The starting design is a 64-residue minibinder that lays two helices against a bacterial DUF1016 domain-containing protein.

Target: MKEITQPEETNFYSEIKKILASAKTKVNSVVNSAMVEAYWSIGKRIVEEEQKGEAKAKYGSFLIKELSIQLTEEFGRGFSIAIIKNFRQFYLTYSSDESTIQKSYTLCSQLTWSHNRRIMRVTDPKARWYYLEESLNQN

Starting design: SLEEAQSYYRDASGQFEKSKNALEELRRAPRSDTERRARLFSKAVLAYMIGRNLVQDAEDALAQ

This is the structural model for those sequences.
Amino acid sequence: MKEITQPEETNFYSEIKKILASAKTKVNSVVNSAMVEAYWSIGKRIVEEEQKGEAKAKYGSFLIKELSIQLTEEFGRGFSIAIIKNFRQFYLTYSSDESTIQKSYTLCSQLTWSHNRRIMRVTDPKARWYYLEESLNQN
Amino acid sequence: SLEEAQSYYRDASGQFEKSKNALEELRRAPRSDTERRARLFSKAVLAYMIGRNLVQDAEDALAQ
Repeated sequence: MKEITQPEETNFYSEIKKILASAKTKVNSVVNSAMVEAYWSIGKRIVEEEQKGEAKAKYGSFLIKELSIQLTEEFGRGFSIAIIKNFRQFYLTYSSDESTIQKSYTLCSQLTWSHNRRIMRVTDPKARWYYLEESLNQN
Repeated sequence: SLEEAQSYYRDASGQFEKSKNALEELRRAPRSDTERRARLFSKAVLAYMIGRNLVQDAEDALAQ
């Protein structure tokens, strides 16, 4: 007896599920943006502290190692030296051009951290800028 | 190694659960209690960040 109207009901339920997934994505987006902003700010603070020690590479390595130890003691695993180096590199990637640094911060905060890491591996600044803008247009 | 990656994934799962629970608690907090809501949001962001970092550690361990 019962053939249900699969196509229309399926489309209706599919559209409702899309709306719910979009709302979930928006919530995750806010948390992700706050996380990316924190990564940038930590990287900036690391670079500023390194600049107080000038061009002493050994001071920079010590700084990151100590930060890893202290954050691990307070929060547990998740703050390896490699992770903290990513924070520094994130900021350094965009900080050399003062005229674009604020726009870069704003744009990067709208992308996932995984996407930001991929863009960071692009060494040509013009190509990196193109990918940053293109990622947001595809949003 | 696989064993290292599994350990990282397990810790990450705990952090993601902590983040989810903080957001659920935030949803139930009185809107007038702005300090509690801010603390809960910050807790959720921190736990999520740590979870994502641990996933990255797991991926790095698998690549070795």

The binder's second helix supplies most of the interface. Its F41, V45, Y48 and M49 lie along a target helix bearing V31, A34 and M35, while N53, L54 and D57 meet the target loop running from R77 to S80. The first helix reaches that loop at R77. All structures and outcomes here are computed at the modelled interface, not measured. Each candidate is made from and compared with the template, the best design up to that point.

## Valine at position 11

D11, on the binder's first helix, forms a salt bridge with the target's R77. What happens with D11V?

The candidate ranks far worse, and the template stays. The prediction finds no reliable way to dock it. Valine has no charge to offer arginine, so losing the salt bridge is a likely cause.

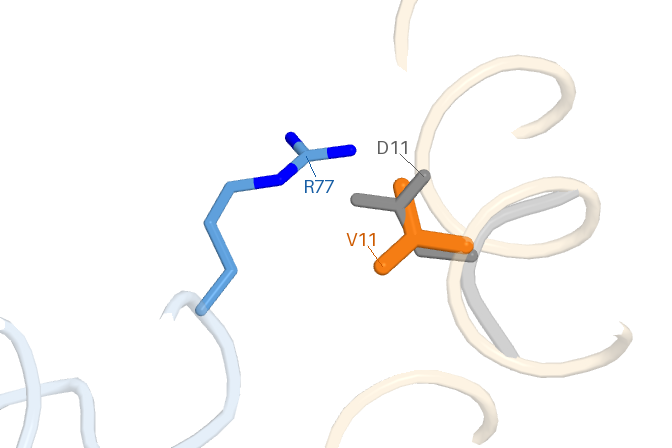
D11V laid onto the template's pose beside R77, with the old side chain gray, the new one orange and the target's residues blue. In every panel, a dashed line is a polar contact in that particular model; the discussion ignores those that don't recur across predictions.

## Histidine at position 11

Histidine is polar and can form hydrogen bonds. How does D11H fare in place of the aspartate that pairs with the target's R77?

Predicted affinity is far lower, again without a trustworthy pose, and D11 stays. Histidine lacks a negative charge, which suggests that polarity alone does not satisfy this arginine.

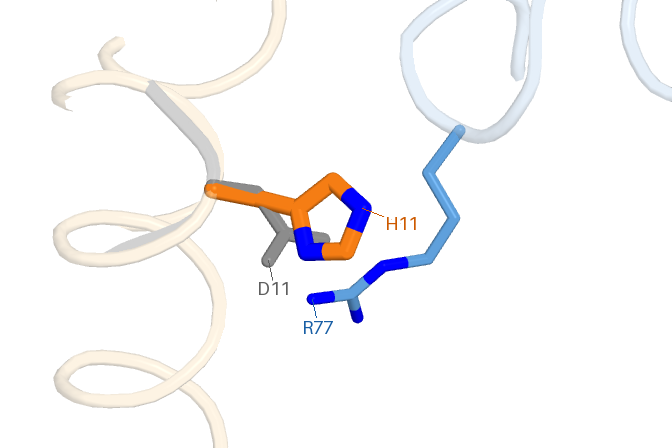
D11H laid onto the template's pose, with the target's R77.

## Positions 8 and 20

On the first helix, the binder's Y8 rests against the target's R77, while K20 has no lasting contact with the target. What do Y8F and K20Q do together?

This candidate is predicted to bind more tightly and becomes the template. F8 still lies against R77, so the tyrosine hydroxyl seems dispensable, and Q20 just grazes the target's N28. Neither replacement is tested alone, so the gain cannot be assigned to either.

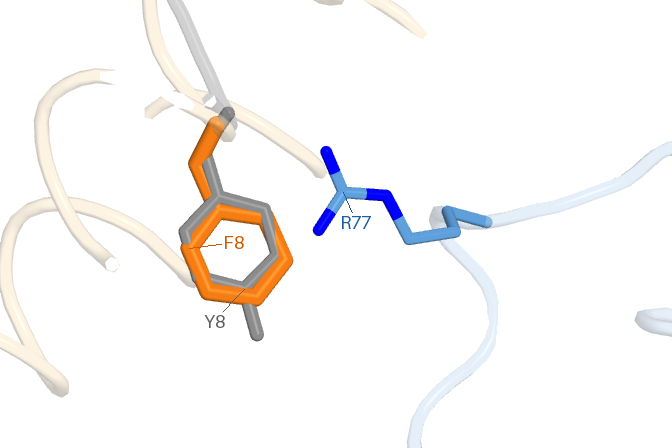
Y8F beside the target's R77.

## Lysine at position 19

The binder's S19, also on the first helix, makes no consistent contact with the target. Does S19K change anything?

It ranks better, and K19 is carried forward. The longer side chain brushes the target's N28 and V31. That extra reach may help, as may lysine's greater tendency to form a helix, but such faint contacts do not explain the gain well.

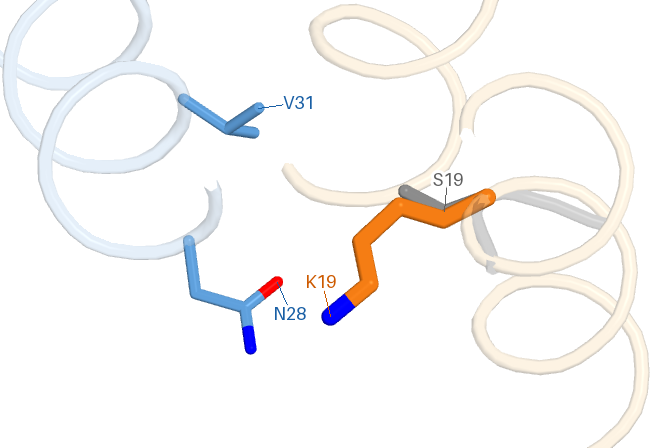
S19K with the target's N28 and V31.

## Positions 7 and 50

The binder's S7 hydrogen-bonds to the target's R77, with the backbone also involved, and I50 on the second helix sits against the target's F79. How does the design take S7T with I50R?

It ranks far worse, with no dependable pose, and both replacements are dropped. Arginine would bring a positive charge to a hydrophobic contact near R77, a plausible mismatch. Threonine's added methyl group could also disturb the hydrogen bonding, and the two effects cannot be separated.

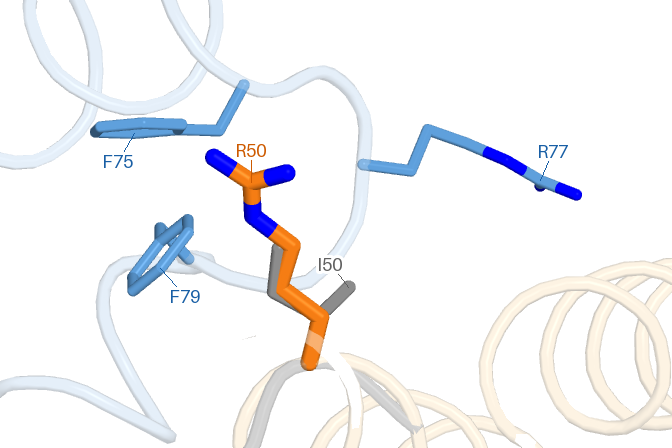
I50R laid onto the template's pose, with the target's F75, R77 and F79.

## Positions 8 and 56

The binder's F8 lies against the target's R77. Q56, late in the second helix, touches the target's I83 and R117 and hydrogen-bonds to the latter. What follows from F8L and Q56R?

The candidate is predicted to bind far more weakly, its placement is uncertain, and the template stands. Leucine removes a flat ring of the kind arginine often stacks against, while R56 would put a positive charge beside R117. Either could be responsible.

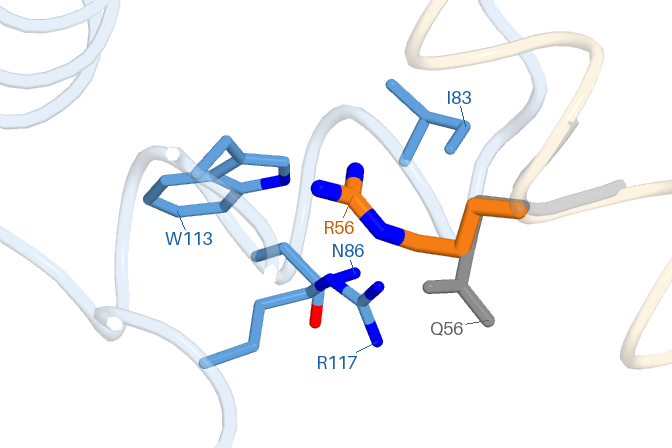
Q56R laid onto the template's pose, with the target's I83, N86, W113 and R117.

## Asparagine at position 57

The binder's D57 hydrogen-bonds to S80 in the target's loop. What is the effect of D57N, which keeps the shape and removes the charge?

Predicted affinity is far lower, so D57 stays. N57 makes only glancing contact with the target's G78, S80 and I83, and the hydrogen bond is gone. A carboxylate generally accepts hydrogen bonds more strongly than an amide, which may be what this spot needs.

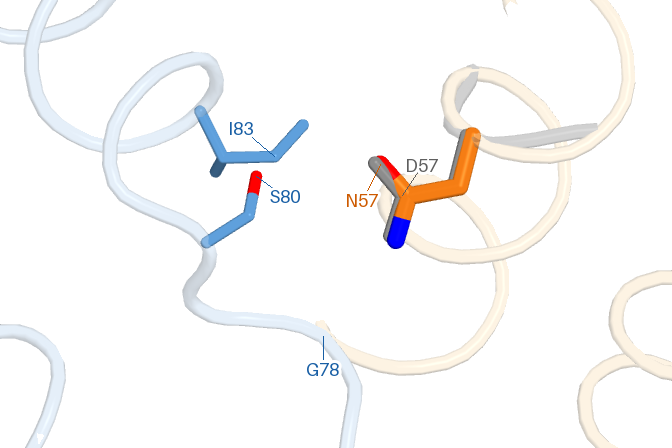
D57N with the target's G78, S80 and I83.

## Glutamine at position 17

E17, on the binder's first helix, has no regular partner on the target. What does trading this acid for its amide, E17Q, do?

The ranking is about the same, and the template is kept. Q17 does not engage the target either, so the charge here probably has little bearing on the interface.

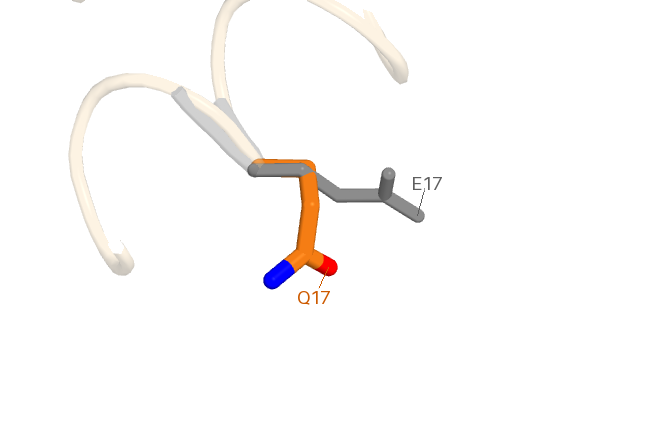
E17Q, with no target residue near enough to draw.

## Tyrosine at position 11

An aromatic ring can stack against arginine. What does D11Y make of the site where the binder's aspartate forms a salt bridge with the target's R77?

The candidate ranks far worse, cannot be placed with confidence, and is set aside. Valine, histidine and tyrosine differ widely yet give the same result, pointing to the negative charge they all lack.

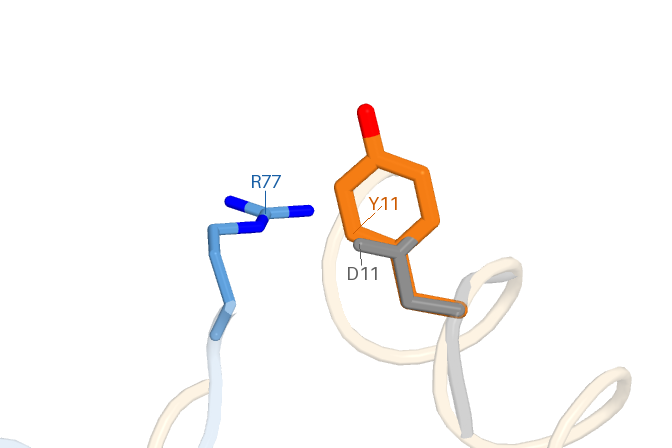
D11Y laid onto the template's pose, next to the target's R77.

## Tyrosine at position 23

In the template, L23 on the first helix nestles against the target's V27 and V31. How does the larger side chain of L23Y fare?

It is predicted to bind far more weakly, and leucine remains. Y23 keeps the contact with V27 but loses V31. A rigid ring with a polar tip probably fits this pair of valines less well than a compact, branched hydrocarbon.

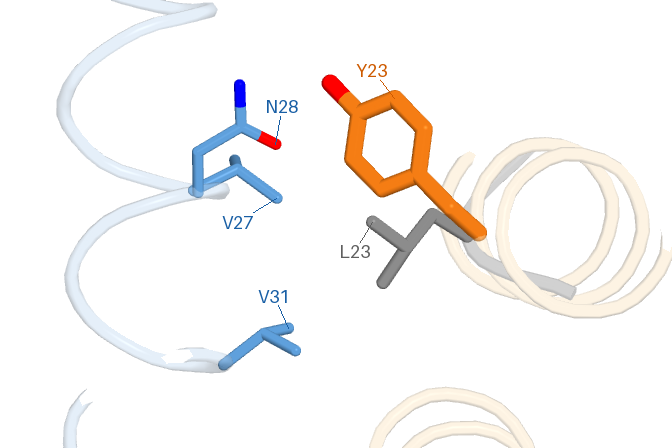
L23Y with the target's V27, N28 and V31.

## Positions 41 and 45

On the second helix, the binder's F41 covers the target's V30, V31 and A34, and V45 meets V31, A34 and M35. What comes of F41R with V45L?

Predicted affinity is lower, and neither is kept. R41 no longer holds on to the target, and L45 touches only A34. Elsewhere, the binder's L23 loses V27 and V31 and its Y48 loses N32, although I50 gains the target's F75. The hydrophobic patch seems to be less well covered, but either replacement could have caused that.

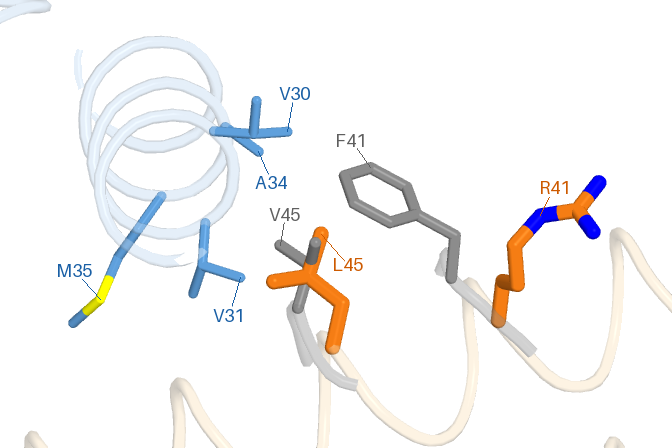
F41R and V45L with the target's V30, V31, A34 and M35.

## Positions 56 and 57

The binder's Q56 touches the target's I83 and hydrogen-bonds to R117, while its neighbour D57 hydrogen-bonds to S80. Where do Q56R and D57T leave the design?

It ranks far worse, no convincing pose emerges, and the template is unchanged. Threonine removes the carboxylate, as asparagine did, and R56 may be repelled by R117. Since Q56R appears only with another replacement, its own cost remains unknown.

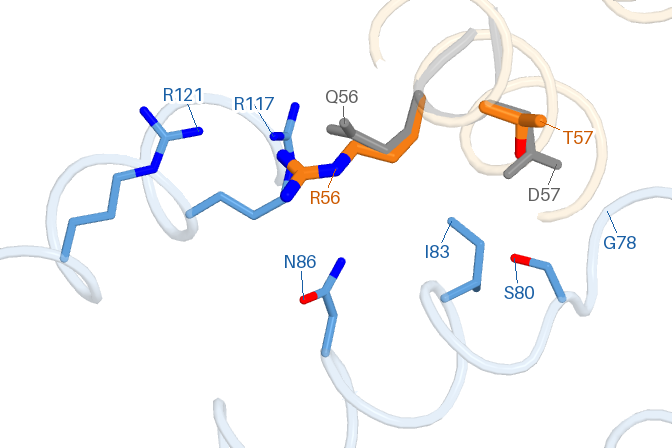
Q56R and D57T laid onto the template's pose, with target residues including S80, I83, N86 and R117.

## Positions 50 and 57

The binder's I50 rests on the target's F79, and D57 bonds to S80 next to it. What is the result of I50T with D57E?

The candidate is predicted to bind far more weakly and is not carried forward. E57 keeps the hydrogen bond to S80 and also touches the target's I83, whereas T50 only skims R77 and F79. This makes the loss of isoleucine's hydrophobic contact a reasonable suspect, though the longer acid could also shift the fit.

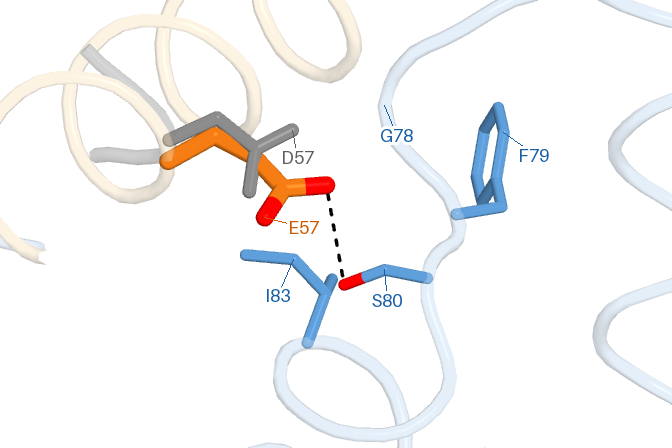
D57E with the target's G78, F79, S80 and I83.

## Glutamine at position 48

Y48, midway along the binder's second helix, lies across the target's V31, N32 and M35. What happens when Y48Q takes the ring away?

Predicted affinity hardly moves, and the template keeps Y48. Q48 still reaches V31 and M35, though not N32. The aromatic ring appears unnecessary as long as a side chain covers that part of the surface.

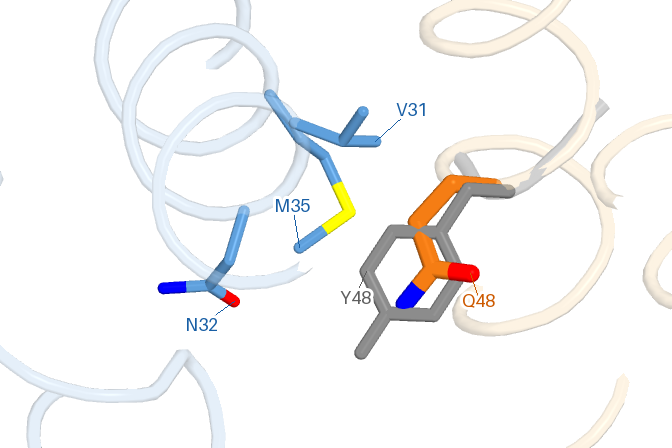
Y48Q with the target's V31, N32 and M35.

## Histidine at position 52

In the template, R52 on the second helix leans on the target's M35 and hydrogen-bonds to S114. How does R52H compare?

It ranks better and becomes the new template. H52 gives up the hydrogen bond, keeps M35 and adds contact with the target's W113. The binder's D57 also comes to touch I83, while M49 loses its contact with F79 and a backbone hydrogen bond with Y39. A compact ring may suit the methionine and tryptophan better than a long, charged chain, though the neighbouring shifts could contribute.

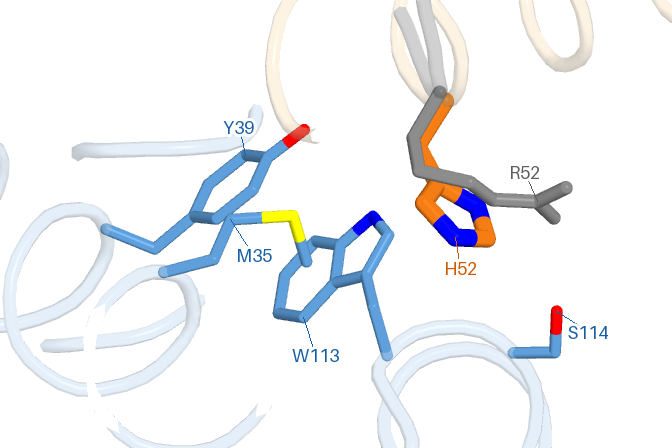
R52H with the target's M35, Y39, W113 and S114.

## Positions 48 and 60

The binder's Y48 spans the target's V31, N32 and M35, while D60, near the end of the second helix, has no stable contact. What do Y48N and D60N bring?

The candidate ranks about level with the template, which stays. N48 retains V31 and M35 and hydrogen-bonds to N32, while N60 remains unengaged. The binder's M49 regains its backbone hydrogen bond with the target's Y39, but H52 loses W113. These changes may offset one another, and position 48 again looks tolerant.

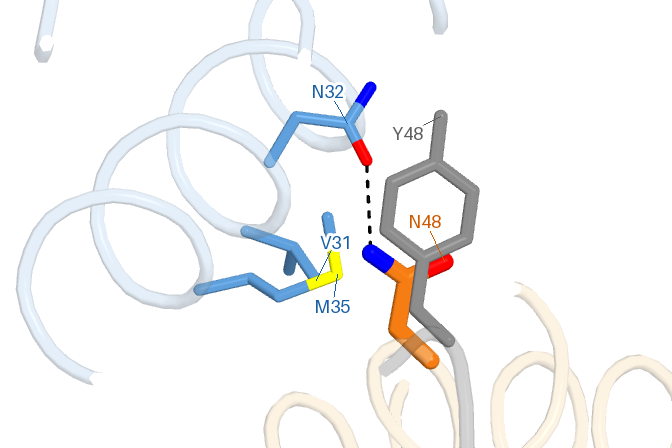
Y48N with the target's V31, N32 and M35.

## Leucine at position 27

R27, toward the end of the binder's first helix, makes no sustained contact with the target. Does the hydrophobic replacement R27L matter?

Predicted affinity is essentially unchanged, so R27 is retained. L27 does settle against the target's K24, but this contact at the rim of the interface apparently adds little.

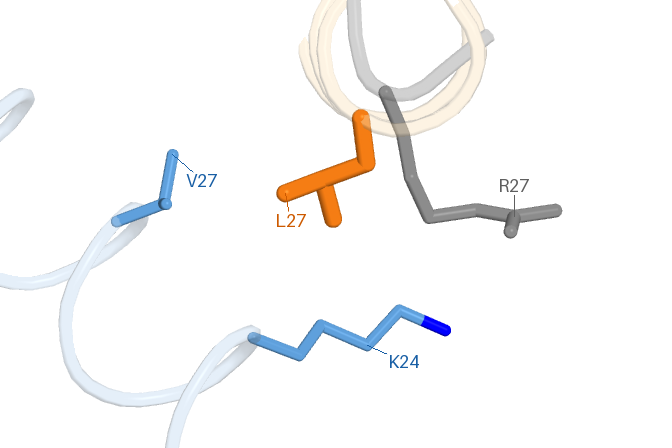
R27L with the target's K24 and V27.

## Aspartate at position 24

The binder's E24, on the first helix, has no persistent contact with the target. What does shortening it with E24D do?

The two designs rank about equally, and the template stays. D24 likewise finds no partner, which probably explains why the length of this acid matters so little.

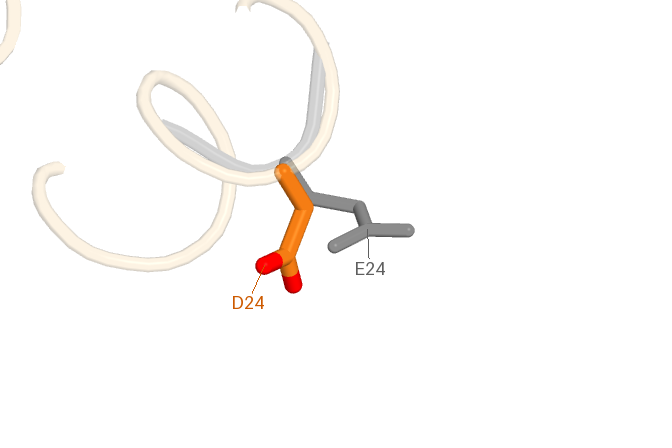
E24D, with no target residue close enough to show.

## Threonine at position 56

In the current template, the binder's Q56 touches the target's I83 and R117 and hydrogen-bonds to N86. How does the shorter side chain of Q56T fare?

It is predicted to bind about as tightly, and Q56 is kept. T56 holds only the contact with I83, suggesting that glutamine's reach to N86 and R117 is not essential.

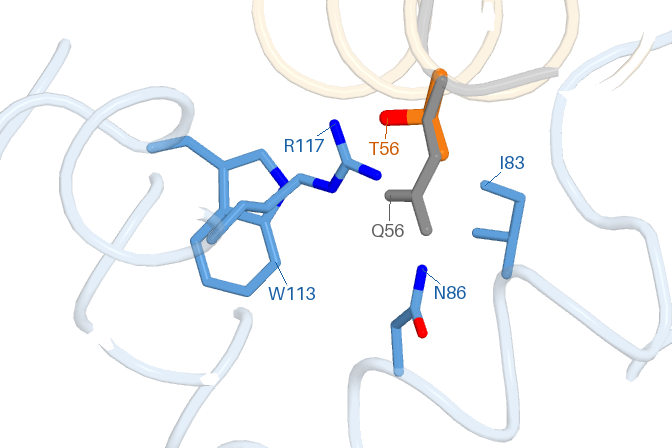
Q56T with the target's I83, N86, W113 and R117.

## The design and its target

The best design overall carries Y8F, S19K, K20Q and R52H. It ranks far better than the start, and its interface is predicted with confidence.

Final design: SLEEAQSFYRDASGQFEKKQNALEELRRAPRSDTERRARLFSKAVLAYMIGHNLVQDAEDALAQ

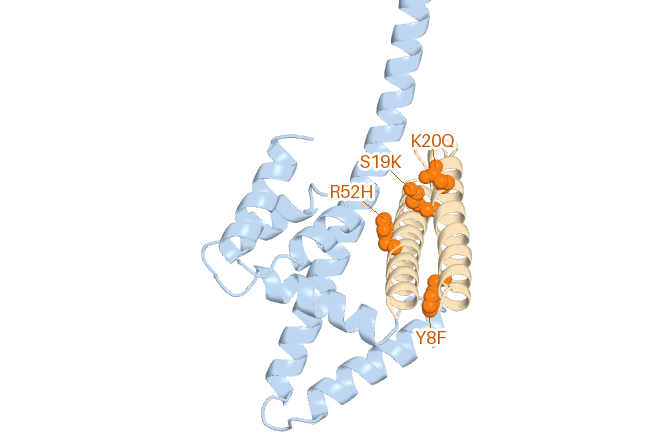
The whole final complex, with the target pale blue, the binder pale orange and the side chains that differ from the start as orange spheres.

Around the target's loop, the predictions favor aspartate at binder position 11 to pair with R77, and aspartate at 57 to hydrogen-bond with S80. Every neutral replacement tried at these positions ranks far worse. The favored arrangement also has an aromatic ring at 8 against R77 and a hydrophobic side chain at 50 against F79, although that evidence comes from paired replacements. The binder's S7 bonds to R77, and its L46, M49, N53 and L54 and the E59 salt bridge to R117 complete the modelled interface without being tested individually.

Along the target's helix from V27 to M35, the predictions favor closely fitting hydrophobic side chains: leucine at binder position 23 and, judging from a paired replacement, phenylalanine at 41 with valine at 45. They prefer histidine to arginine at 52, beside M35 and W113, and lysine to serine at 19. Position 48 accepts smaller polar residues, 56 accepts threonine, and the replacements at 17, 24 and 27 make little difference.

The predictions argue against neutralizing D11 or D57 and against tyrosine at 23. Less certainly, they disfavor arginine at 41, 50 or 56, where its charge would meet a hydrophobic patch or one of the target's own arginines.